The target is a TNase-like domain-containing protein from Chloroflexota.

Target sequence, possibly one domain of the protein: MYTYKASVIRVVDGDTVYVDVDLGFYLRQVMKLRLKGINTPEIRGPERPEGLKAKQFVEKTLAQCPAVVVKTDKIGKYGRYVAEVWYLPGSDDPQAILTQGQNLNQVLLEQGLARPLD

Starting minibinder sequence: SKAARRRIIYKLLVKVLDGVDIAKDPADFKKIFAELEKVKNPAAKELAEALKPFKKKVEDELKALGGDVSKLDYSEIEDGLVAIAQKVANQ

Structure prediction before any mutation:
Amino acid sequence: MYTYKASVIRVVDGDTVYVDVDLGFYLRQVMKLRLKGINTPEIRGPERPEGLKAKQFVEKTLAQCPAVVVKTDKIGKYGRYVAEVWYLPGSDDPQAILTQGQNLNQVLLEQGLARPLD
Amino acid sequence: SKAARRRIIYKLLVKVLDGVDIAKDPADFKKIFAELEKVKNPAAKELAEALKPFKKKVEDELKALGGDVSKLDYSEIEDGLVAIAQKVANQ
Repeated sequence: MYTYKASVIRVVDGDTVYVDVDLGFYLRQVMKLRLKGINTPEIRGPERPEGLKAKQFVEKTLAQCPAVVVKTDKIGKYGRYVAEVWYLPGSDDPQAILTQGQNLNQVLLEQGLARPLD
Repeated sequence: SKAARRRIIYKLLVKVLDGVDIAKDPADFKKIFAELEKVKNPAAKELAEALKPFKKKVEDELKALGGDVSKLDYSEIEDGLVAIAQKVANQ
């Protein structure tokens, strides 16, 4: 398991985001994250109204966050990483985010905006 | 600064991605990329220049699809735009 500090670039939909990851040593890498263990409704087709609700919630939530903490099972290649995202509004301190923040994957489940991925 | 320049590039990328996401006809793609040409910031000009070959690629794909924007692979387009913006941002 790998833990990274990142900033959010773009929310694609409720379970998919682009982040700019701080790898240290003046190295940064963009990652496309897939939120582990959950599924949000699709933003295309008949699910679009509920998909947009999930997307907009994530956008509003992460807009308050100068940084997030990303936990992934492996160092990815070619852009898609299954991950958990931790956040604490207003904070860019990884330690505070991890100890006092919230897990976005779990928050989406609690809000009824995502379903568990079996 | 490098950090400020990076923020400018990613903000412009998001504008392009939002434009692509809501595009409904071929003319929308021209407008999306034309917005970068209006900005006088040097970072915006670098991104606009770096995007020209990709813009042509998307236009050629759309032409091959008979101009039907609903048949474009938007996930692939987003991935390509992000990759180019990351390259420019890290120069």

All structures and outcomes here are computed predictions rather than measurements, and real binding may differ.

The first mutant has aspartate in place of Arg6, a residue in the binder's helix 1 that rests against the target's Arg28 despite their shared positive charge. It is predicted to bind worse than the starting design, which remains the running best. Asp6 hardly reaches that arginine, so the lost packing may matter more than the relief from repulsion.

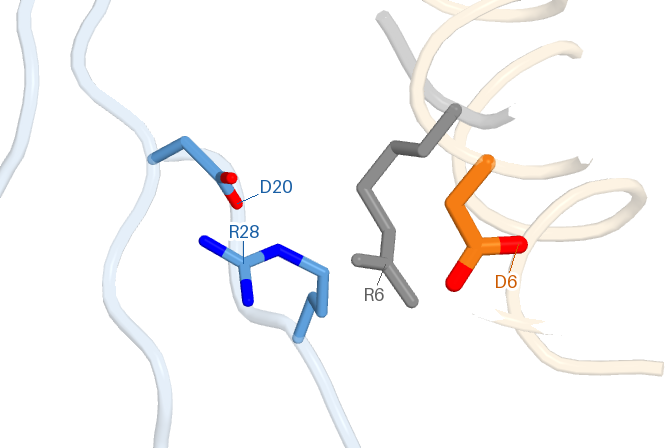
Aspartate in place of Arg6, with the old side chain in gray, the new one in orange and the target's Asp20 and Arg28 in blue. Each close-up shows one of several predicted models, with close polar atoms joined by dashes; a bond that most other predictions lack is treated as absent in the text.

The next mutant combines glutamine in place of Asp21, which only grazes the target's Arg10 and Lys55, with glutamine in place of Tyr74, which lies against the target's Arg44 from helix 4. Predicted affinity is about the same, and neither edit is kept. Gln21 hydrogen-bonds to Arg10 and Lys55, and Gln74 to Arg44. These bonds may simply offset the loss of aromatic packing.

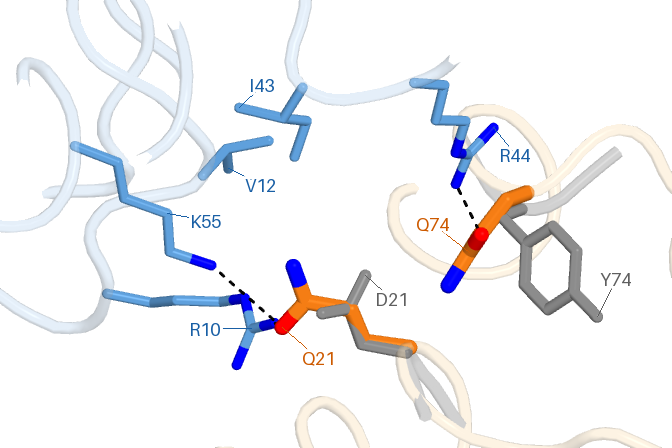
Glutamine in place of both Asp21 and Tyr74, with the target's Arg10, Arg44 and Lys55.

Glutamine in place of Arg6 puts a neutral side chain where the binder meets the target's Arg28. This mutant comes out far behind in the prediction. It has no reliable placement on the target, leaving no contacts to interpret. Both replacements here are shorter than arginine, which suggests that reach matters, though it does not explain why glutamine fares worse than aspartate.

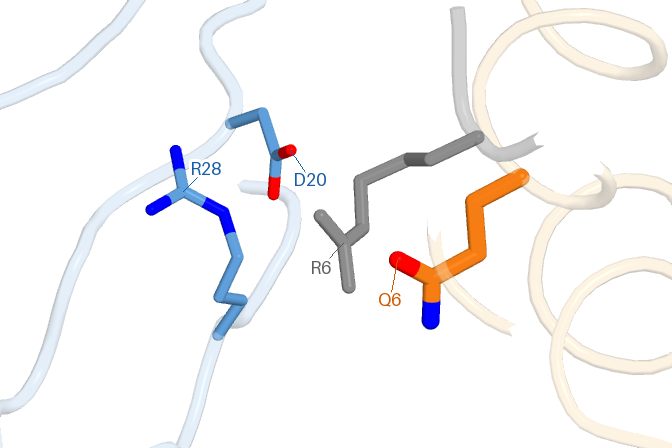
Glutamine in place of Arg6, beside the target's Asp20 and Arg28.

Further along helix 1, tyrosine in place of Val14 enlarges a side chain that sits against the target's Ile9. Predicted affinity decreases sharply. The binder's position becomes uncertain, perhaps because an aromatic ring cannot fit where the compact valine meets the target's strand.

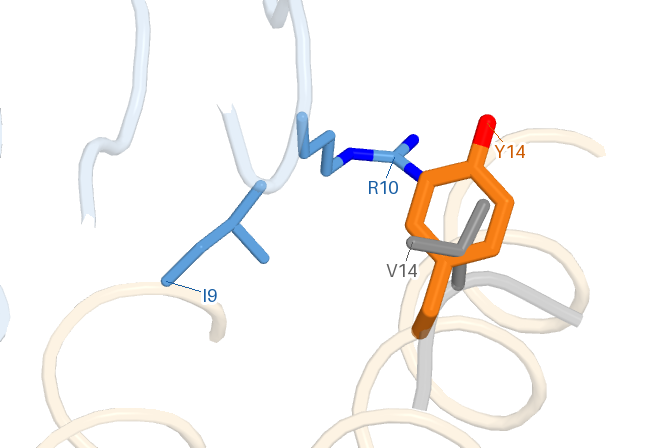
Tyrosine in place of Val14, with the target's Ile9 and Arg10.

Glycine in place of Leu17 removes a helix 1 side chain that leans on the target's Arg10. The edit is predicted to improve binding, and this mutant becomes the running best. Arg10 now hydrogen-bonds to the binder's backbone at Gly17 and Val14 and forms a salt bridge with its Asp21. The binder's Tyr10 also gains a hydrogen bond to the target's Asp20, while its Gln86 loses one to the backbone of the target's Val30. Glycine usually costs a helix some stability, but here it probably makes room for the arginine to reach the backbone.

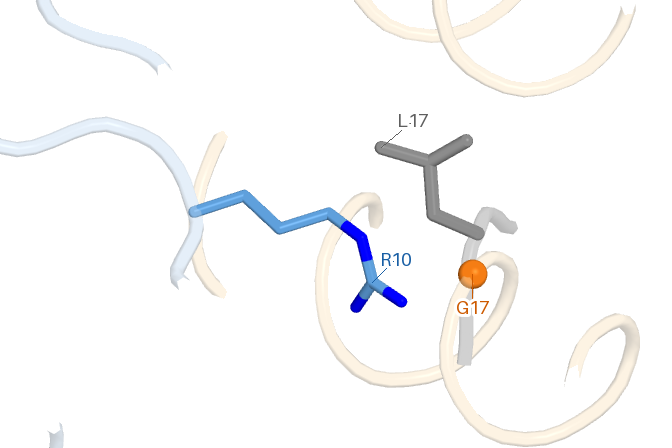
Glycine in place of Leu17, next to the target's Arg10.

Proline in place of Asp18 comes together with glutamate in place of Val82. The aspartate forms salt bridges with the target's Arg10 and Lys55, and the valine, in helix 4, nestles among the target's Ile9, Tyr18 and Val30. The pair is predicted to impair binding severely. No dependable complex emerges. Proline could disrupt helix 1, and glutamate could bury a charge in a hydrophobic patch, but their effects cannot be separated.

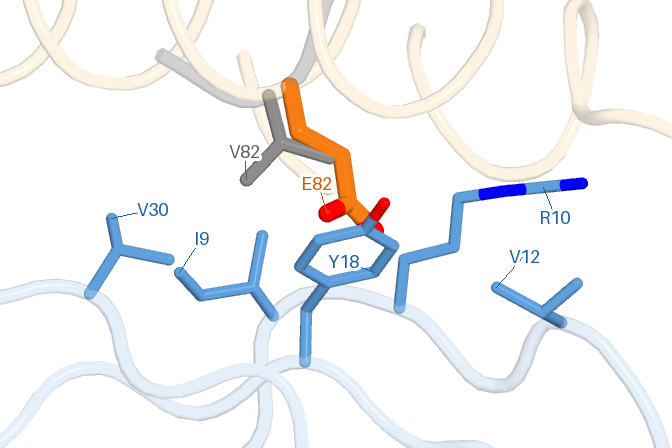
Glutamate in place of Val82, overlaid on the earlier design's pose near the target's Ile9, Tyr18 and Val30.

Asparagine in place of Asp79 neutralizes a helix 4 residue that hydrogen-bonds to the target's Tyr18 and forms a salt bridge with its Lys32. The mutant is predicted to bind much worse. It cannot be placed with confidence, and since the two side chains are nearly the same size, the missing negative charge is the likely cause.

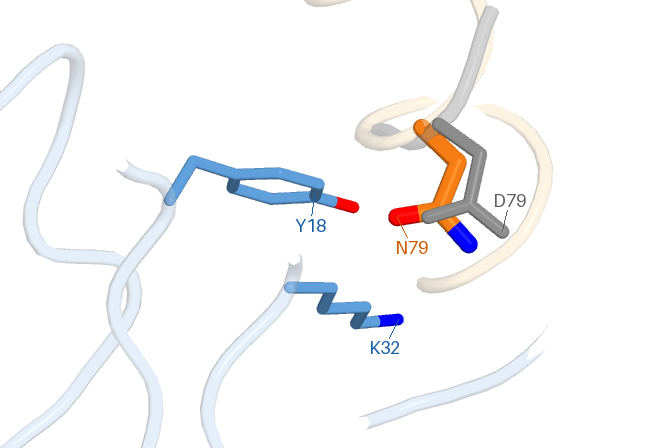
Asparagine in place of Asp79, overlaid on the earlier design's pose with the target's Tyr18 and Lys32.

Another mutant has threonine in place of both Asp21 and Ile22. In the running best, Asp21 forms salt bridges with the target's Arg10, Arg44 and Lys55 and touches its Ile43, while Ile22 just brushes its Arg48. Predicted affinity increases, and both edits are carried forward. Thr21 makes only faint contact with Arg10 and Arg44, and Thr22 with Arg48. The contacts do not explain the gain, and neither edit can be credited alone.

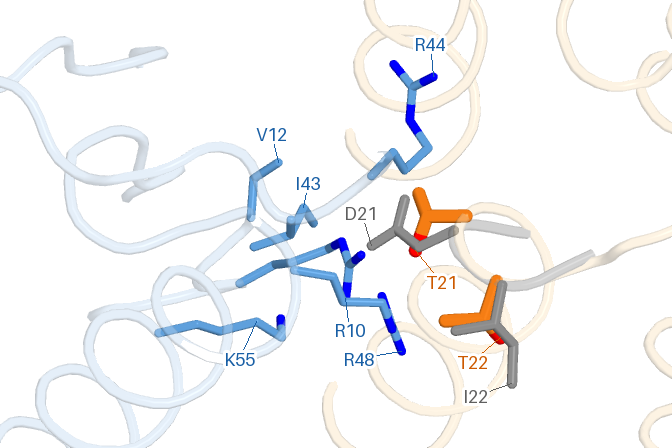
Threonine in place of both Asp21 and Ile22, with the target's Arg10, Arg44, Arg48 and Lys55.

In helix 4, tryptophan in place of Glu78 is paired with glutamate in place of Asp79. Glu78 forms a salt bridge with the target's Arg10 and lies against its Val12 and Tyr18, while Asp79 holds its Tyr18 and Lys32. The prediction puts this mutant far behind the running best. Trp78 touches Arg10, and Glu79 pairs with the target's Lys32 and Arg80, but the binder shifts and loses its backbone hydrogen bonds to Arg10. Neither new residue contacts Tyr18, so one or both may be too large for the original arrangement.

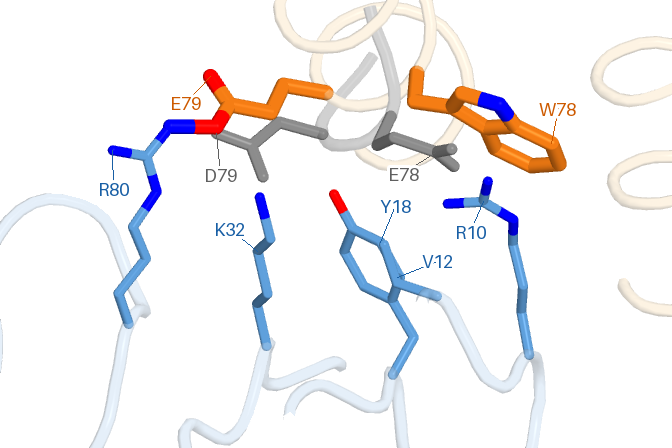
Tryptophan in place of Glu78 and glutamate in place of Asp79, with the target's Arg10, Tyr18, Lys32 and Arg80.

Arginine in place of Glu78 and alanine in place of Asp79 change the same two acids, the partners of the target's Arg10 and Lys32. There is a large decrease in predicted affinity, and no trustworthy binding geometry. Neither new side chain can form those salt bridges, and Arg78 may also repel the target's Arg10.

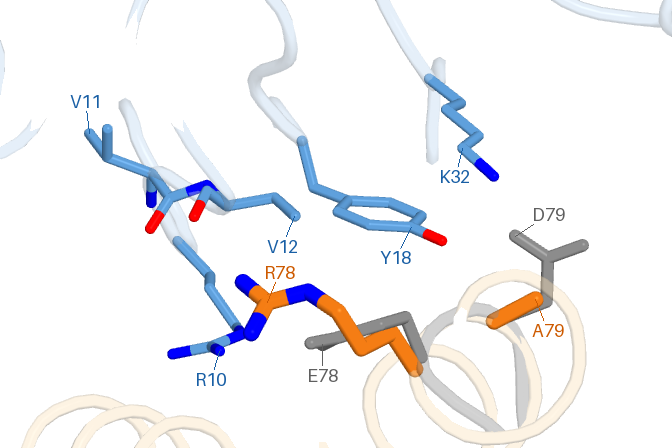
Arginine in place of Glu78 and alanine in place of Asp79, overlaid on the earlier design's pose with the target's Arg10, Tyr18 and Lys32.

Phenylalanine in place of Gln86 alters a helix 4 residue that, in the running best, hydrogen-bonds to the target's Asp20 and touches its Val30. This mutant comes out ahead in the prediction and takes over as the running best. The ring spreads across the target's Asp20, Arg28, Gln29 and Val30, and the binder's Arg6, Tyr10 and Val14 gain packing too. A broad, flat side chain seems to cover these strands better than a flexible amide does.

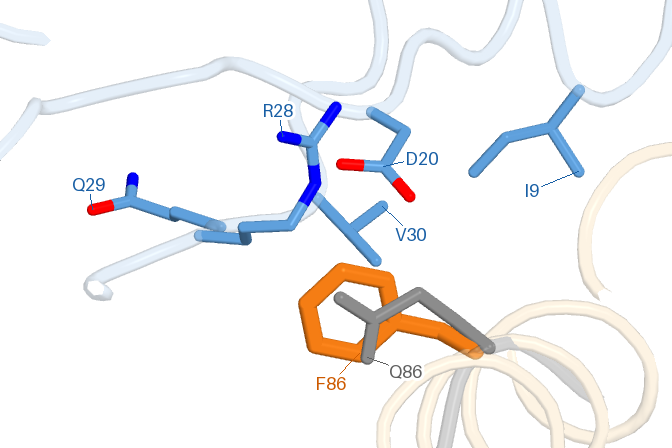
Phenylalanine in place of Gln86, with the target's Asp20, Arg28, Gln29 and Val30.

Arginine in place of Asp18 reverses a charge that pairs with the target's Arg10 and Lys55 but also sits near its Glu59. Binding is predicted to be far worse. Arg18 scarcely contacts Arg10, both salt bridges disappear, and the binder's Val14 loses its hold on that arginine as well. The two basic neighbors apparently count for more than the acidic one.

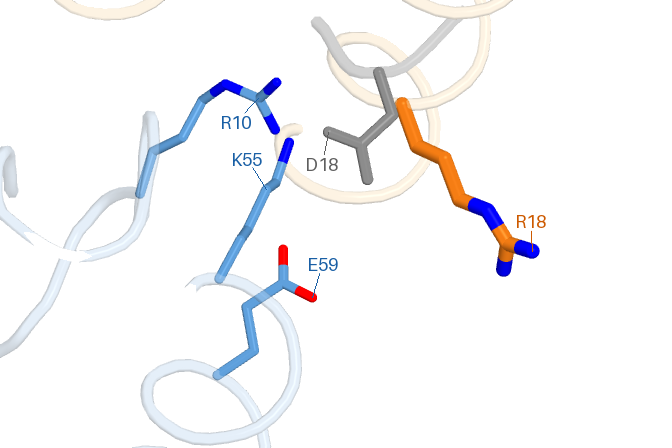
Arginine in place of Asp18, with the target's Arg10, Lys55 and Glu59.

Tryptophan in place of Gly17 adds a side chain where the binder's backbone hydrogen-bonds to the target's Arg10. The edit is predicted to impair binding greatly. The indole rests on Arg10, but the backbone bonds from binder positions 14 and 17 are lost, along with both salt bridges of the binder's Asp18. Its bulk probably keeps the arginine away from the helix.

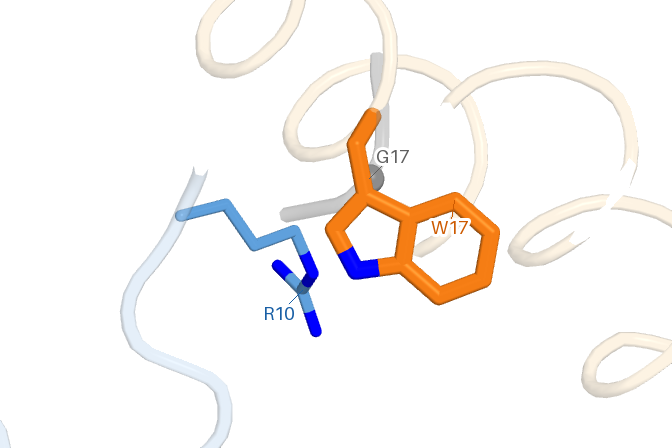
Tryptophan in place of Gly17, beside the target's Arg10.

Leucine in place of Phe86 substitutes a branched hydrophobic side chain for the ring covering the target's Asp20, Arg28, Gln29 and Val30. Predicted affinity falls steeply. Leu86 reaches only Val30, and the binder's Tyr10, Glu78 and Val82 each lose some packing. Hydrophobicity alone appears insufficient without the ring's breadth.

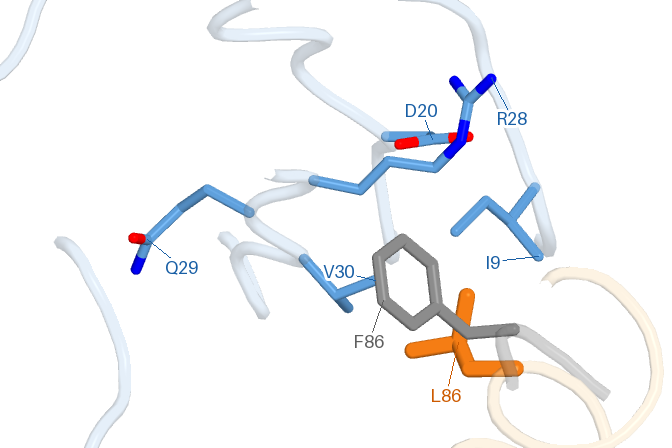
Leucine in place of Phe86, with the target's Asp20, Arg28, Gln29 and Val30.

Glutamate in place of Asp18 lengthens the acid that pairs with the target's Arg10 and Lys55, while tyrosine in place of Phe86 adds a hydroxyl to the ring lying over its Asp20, Arg28, Gln29 and Val30. Together they come out far behind in the prediction. Glu18 keeps both salt bridges, and Tyr86 keeps the packing and adds hydrogen bonds to the target's backbone. Elsewhere, however, the binder's Arg6, Val82 and Asn90 lose contacts with the target's Arg28, Val30 and Asp20, respectively. Those losses may contribute, but it is unclear which edit is responsible.

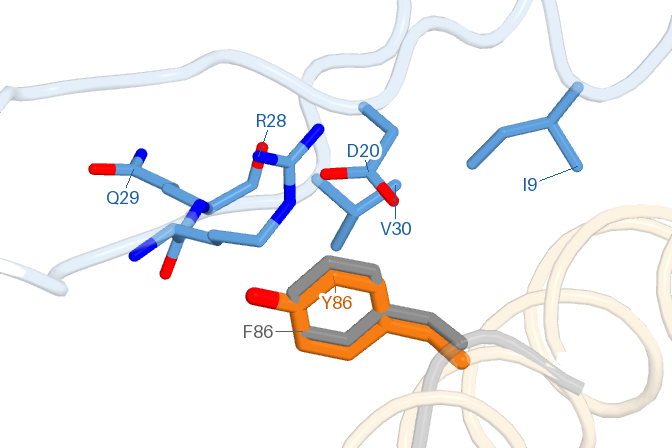
Tyrosine in place of Phe86, with the target's Asp20, Arg28, Gln29 and Val30.

Valine in place of Tyr74 is combined with arginine in place of Glu78. The tyrosine lies against the target's Arg44, and the glutamate engages its Arg10, Val12 and Tyr18. This mutant is predicted to bind much worse. As with the earlier mutant carrying Arg78, its placement is unresolved. Repulsion from Arg10 is a plausible common cause, although neither mutant isolates that edit.

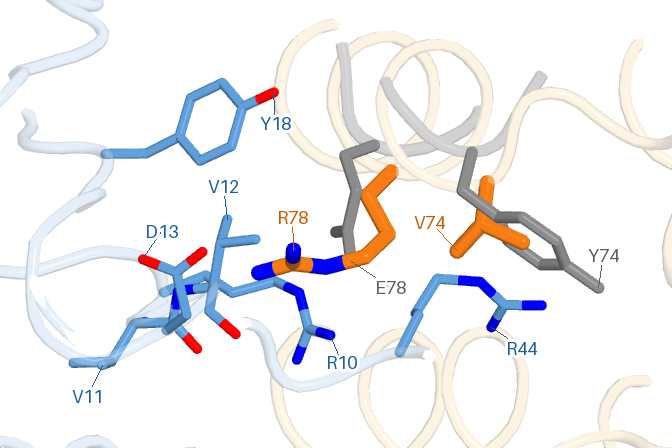
Valine in place of Tyr74 and arginine in place of Glu78, overlaid on the earlier design's pose with the target's Arg10, Tyr18 and Arg44.

Leucine in place of Gly17 restores the starting residue at a site whose backbone hydrogen-bonds to the target's Arg10. A large drop in predicted affinity follows. Leu17 leans on Arg10 again, the backbone bonds to that arginine vanish, and the binder's Asp18 loses its salt bridge with the target's Lys55. Like tryptophan, leucine seems to fill space the arginine needs.

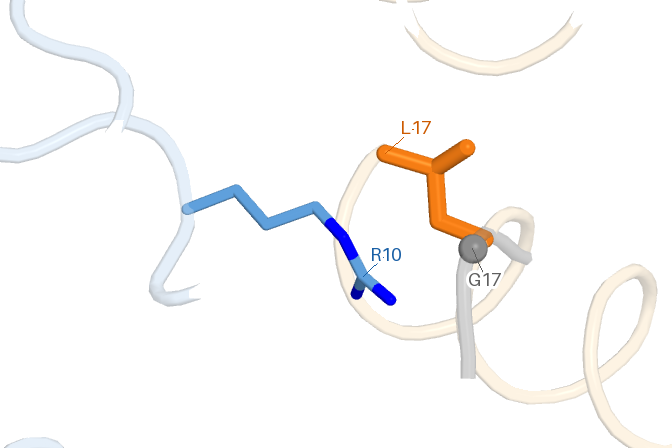
Leucine in place of Gly17, next to the target's Arg10.

Tyrosine in place of Glu78 exchanges the acid that pairs with the target's Arg10 and touches its Val12 and Tyr18 for a neutral ring. It is predicted to impair binding severely. Tyr78 merely rests against Arg10, which also loses its bonds to the binder's Val14, Gly17 and Asp18. This suggests that Glu78 helps hold the arginine where helix 1 can engage it.

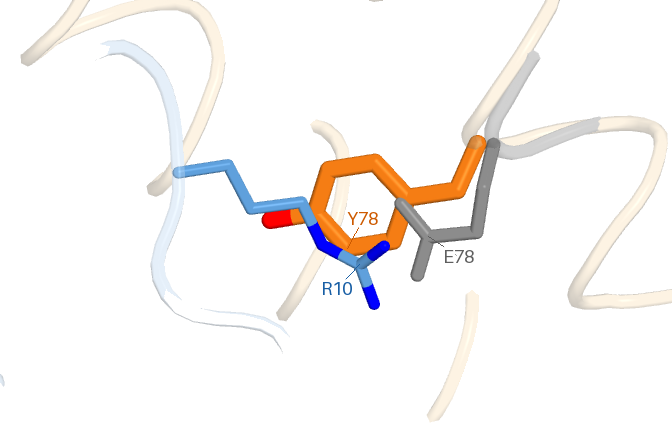
Tyrosine in place of Glu78 near the target's Arg10, with the old binder overlaid on the new pose.

The best design overall has glycine in place of Leu17, threonine in place of both Asp21 and Ile22, and phenylalanine in place of Gln86. It is predicted to bind far better than the starting design, with a confidently modelled interface.

Its sequence: SKAARRRIIYKLLVKVGDGVTTAKDPADFKKIFAELEKVKNPAAKELAEALKPFKKKVEDELKALGGDVSKLDYSEIEDGLVAIAFKVANQ

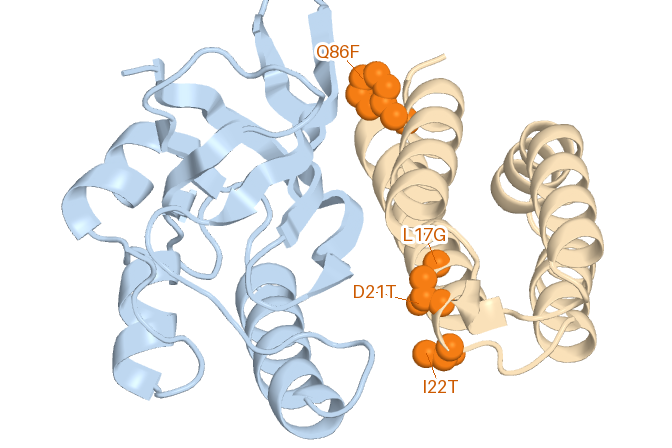
The whole final complex, with the target in pale blue, the binder in pale orange and the side chains that differ from the start as orange spheres.

The predictions favor a binder that surrounds the target's Arg10 from helices 1 and 4. Glycine at binder position 17 appears to open the backbone to this arginine, while Asp18 and Glu78 supply salt bridges, with Asp18 also reaching the target's Lys55. Position 79 favors aspartate, which engages the target's Tyr18 and Lys32. Not every salt bridge is needed, since threonines at 21 and 22, taken together, are preferred to the original aspartate and isoleucine.

Across the target's strands, the favored binder has compact valines at 14 and 82, Tyr10 against the target's Ile9 and Asp20, a long arginine at 6 beside the target's Arg28, and a broad phenylalanine ring at 86. The predictions argue against bulk at 14 or 17, shorter polar residues at 6, leucine at 86, and removing or reversing the negative charge at 18, 78 or 79. Even conservative edits call for care, as glutamate at 18 combined with tyrosine at 86 is strongly disfavored.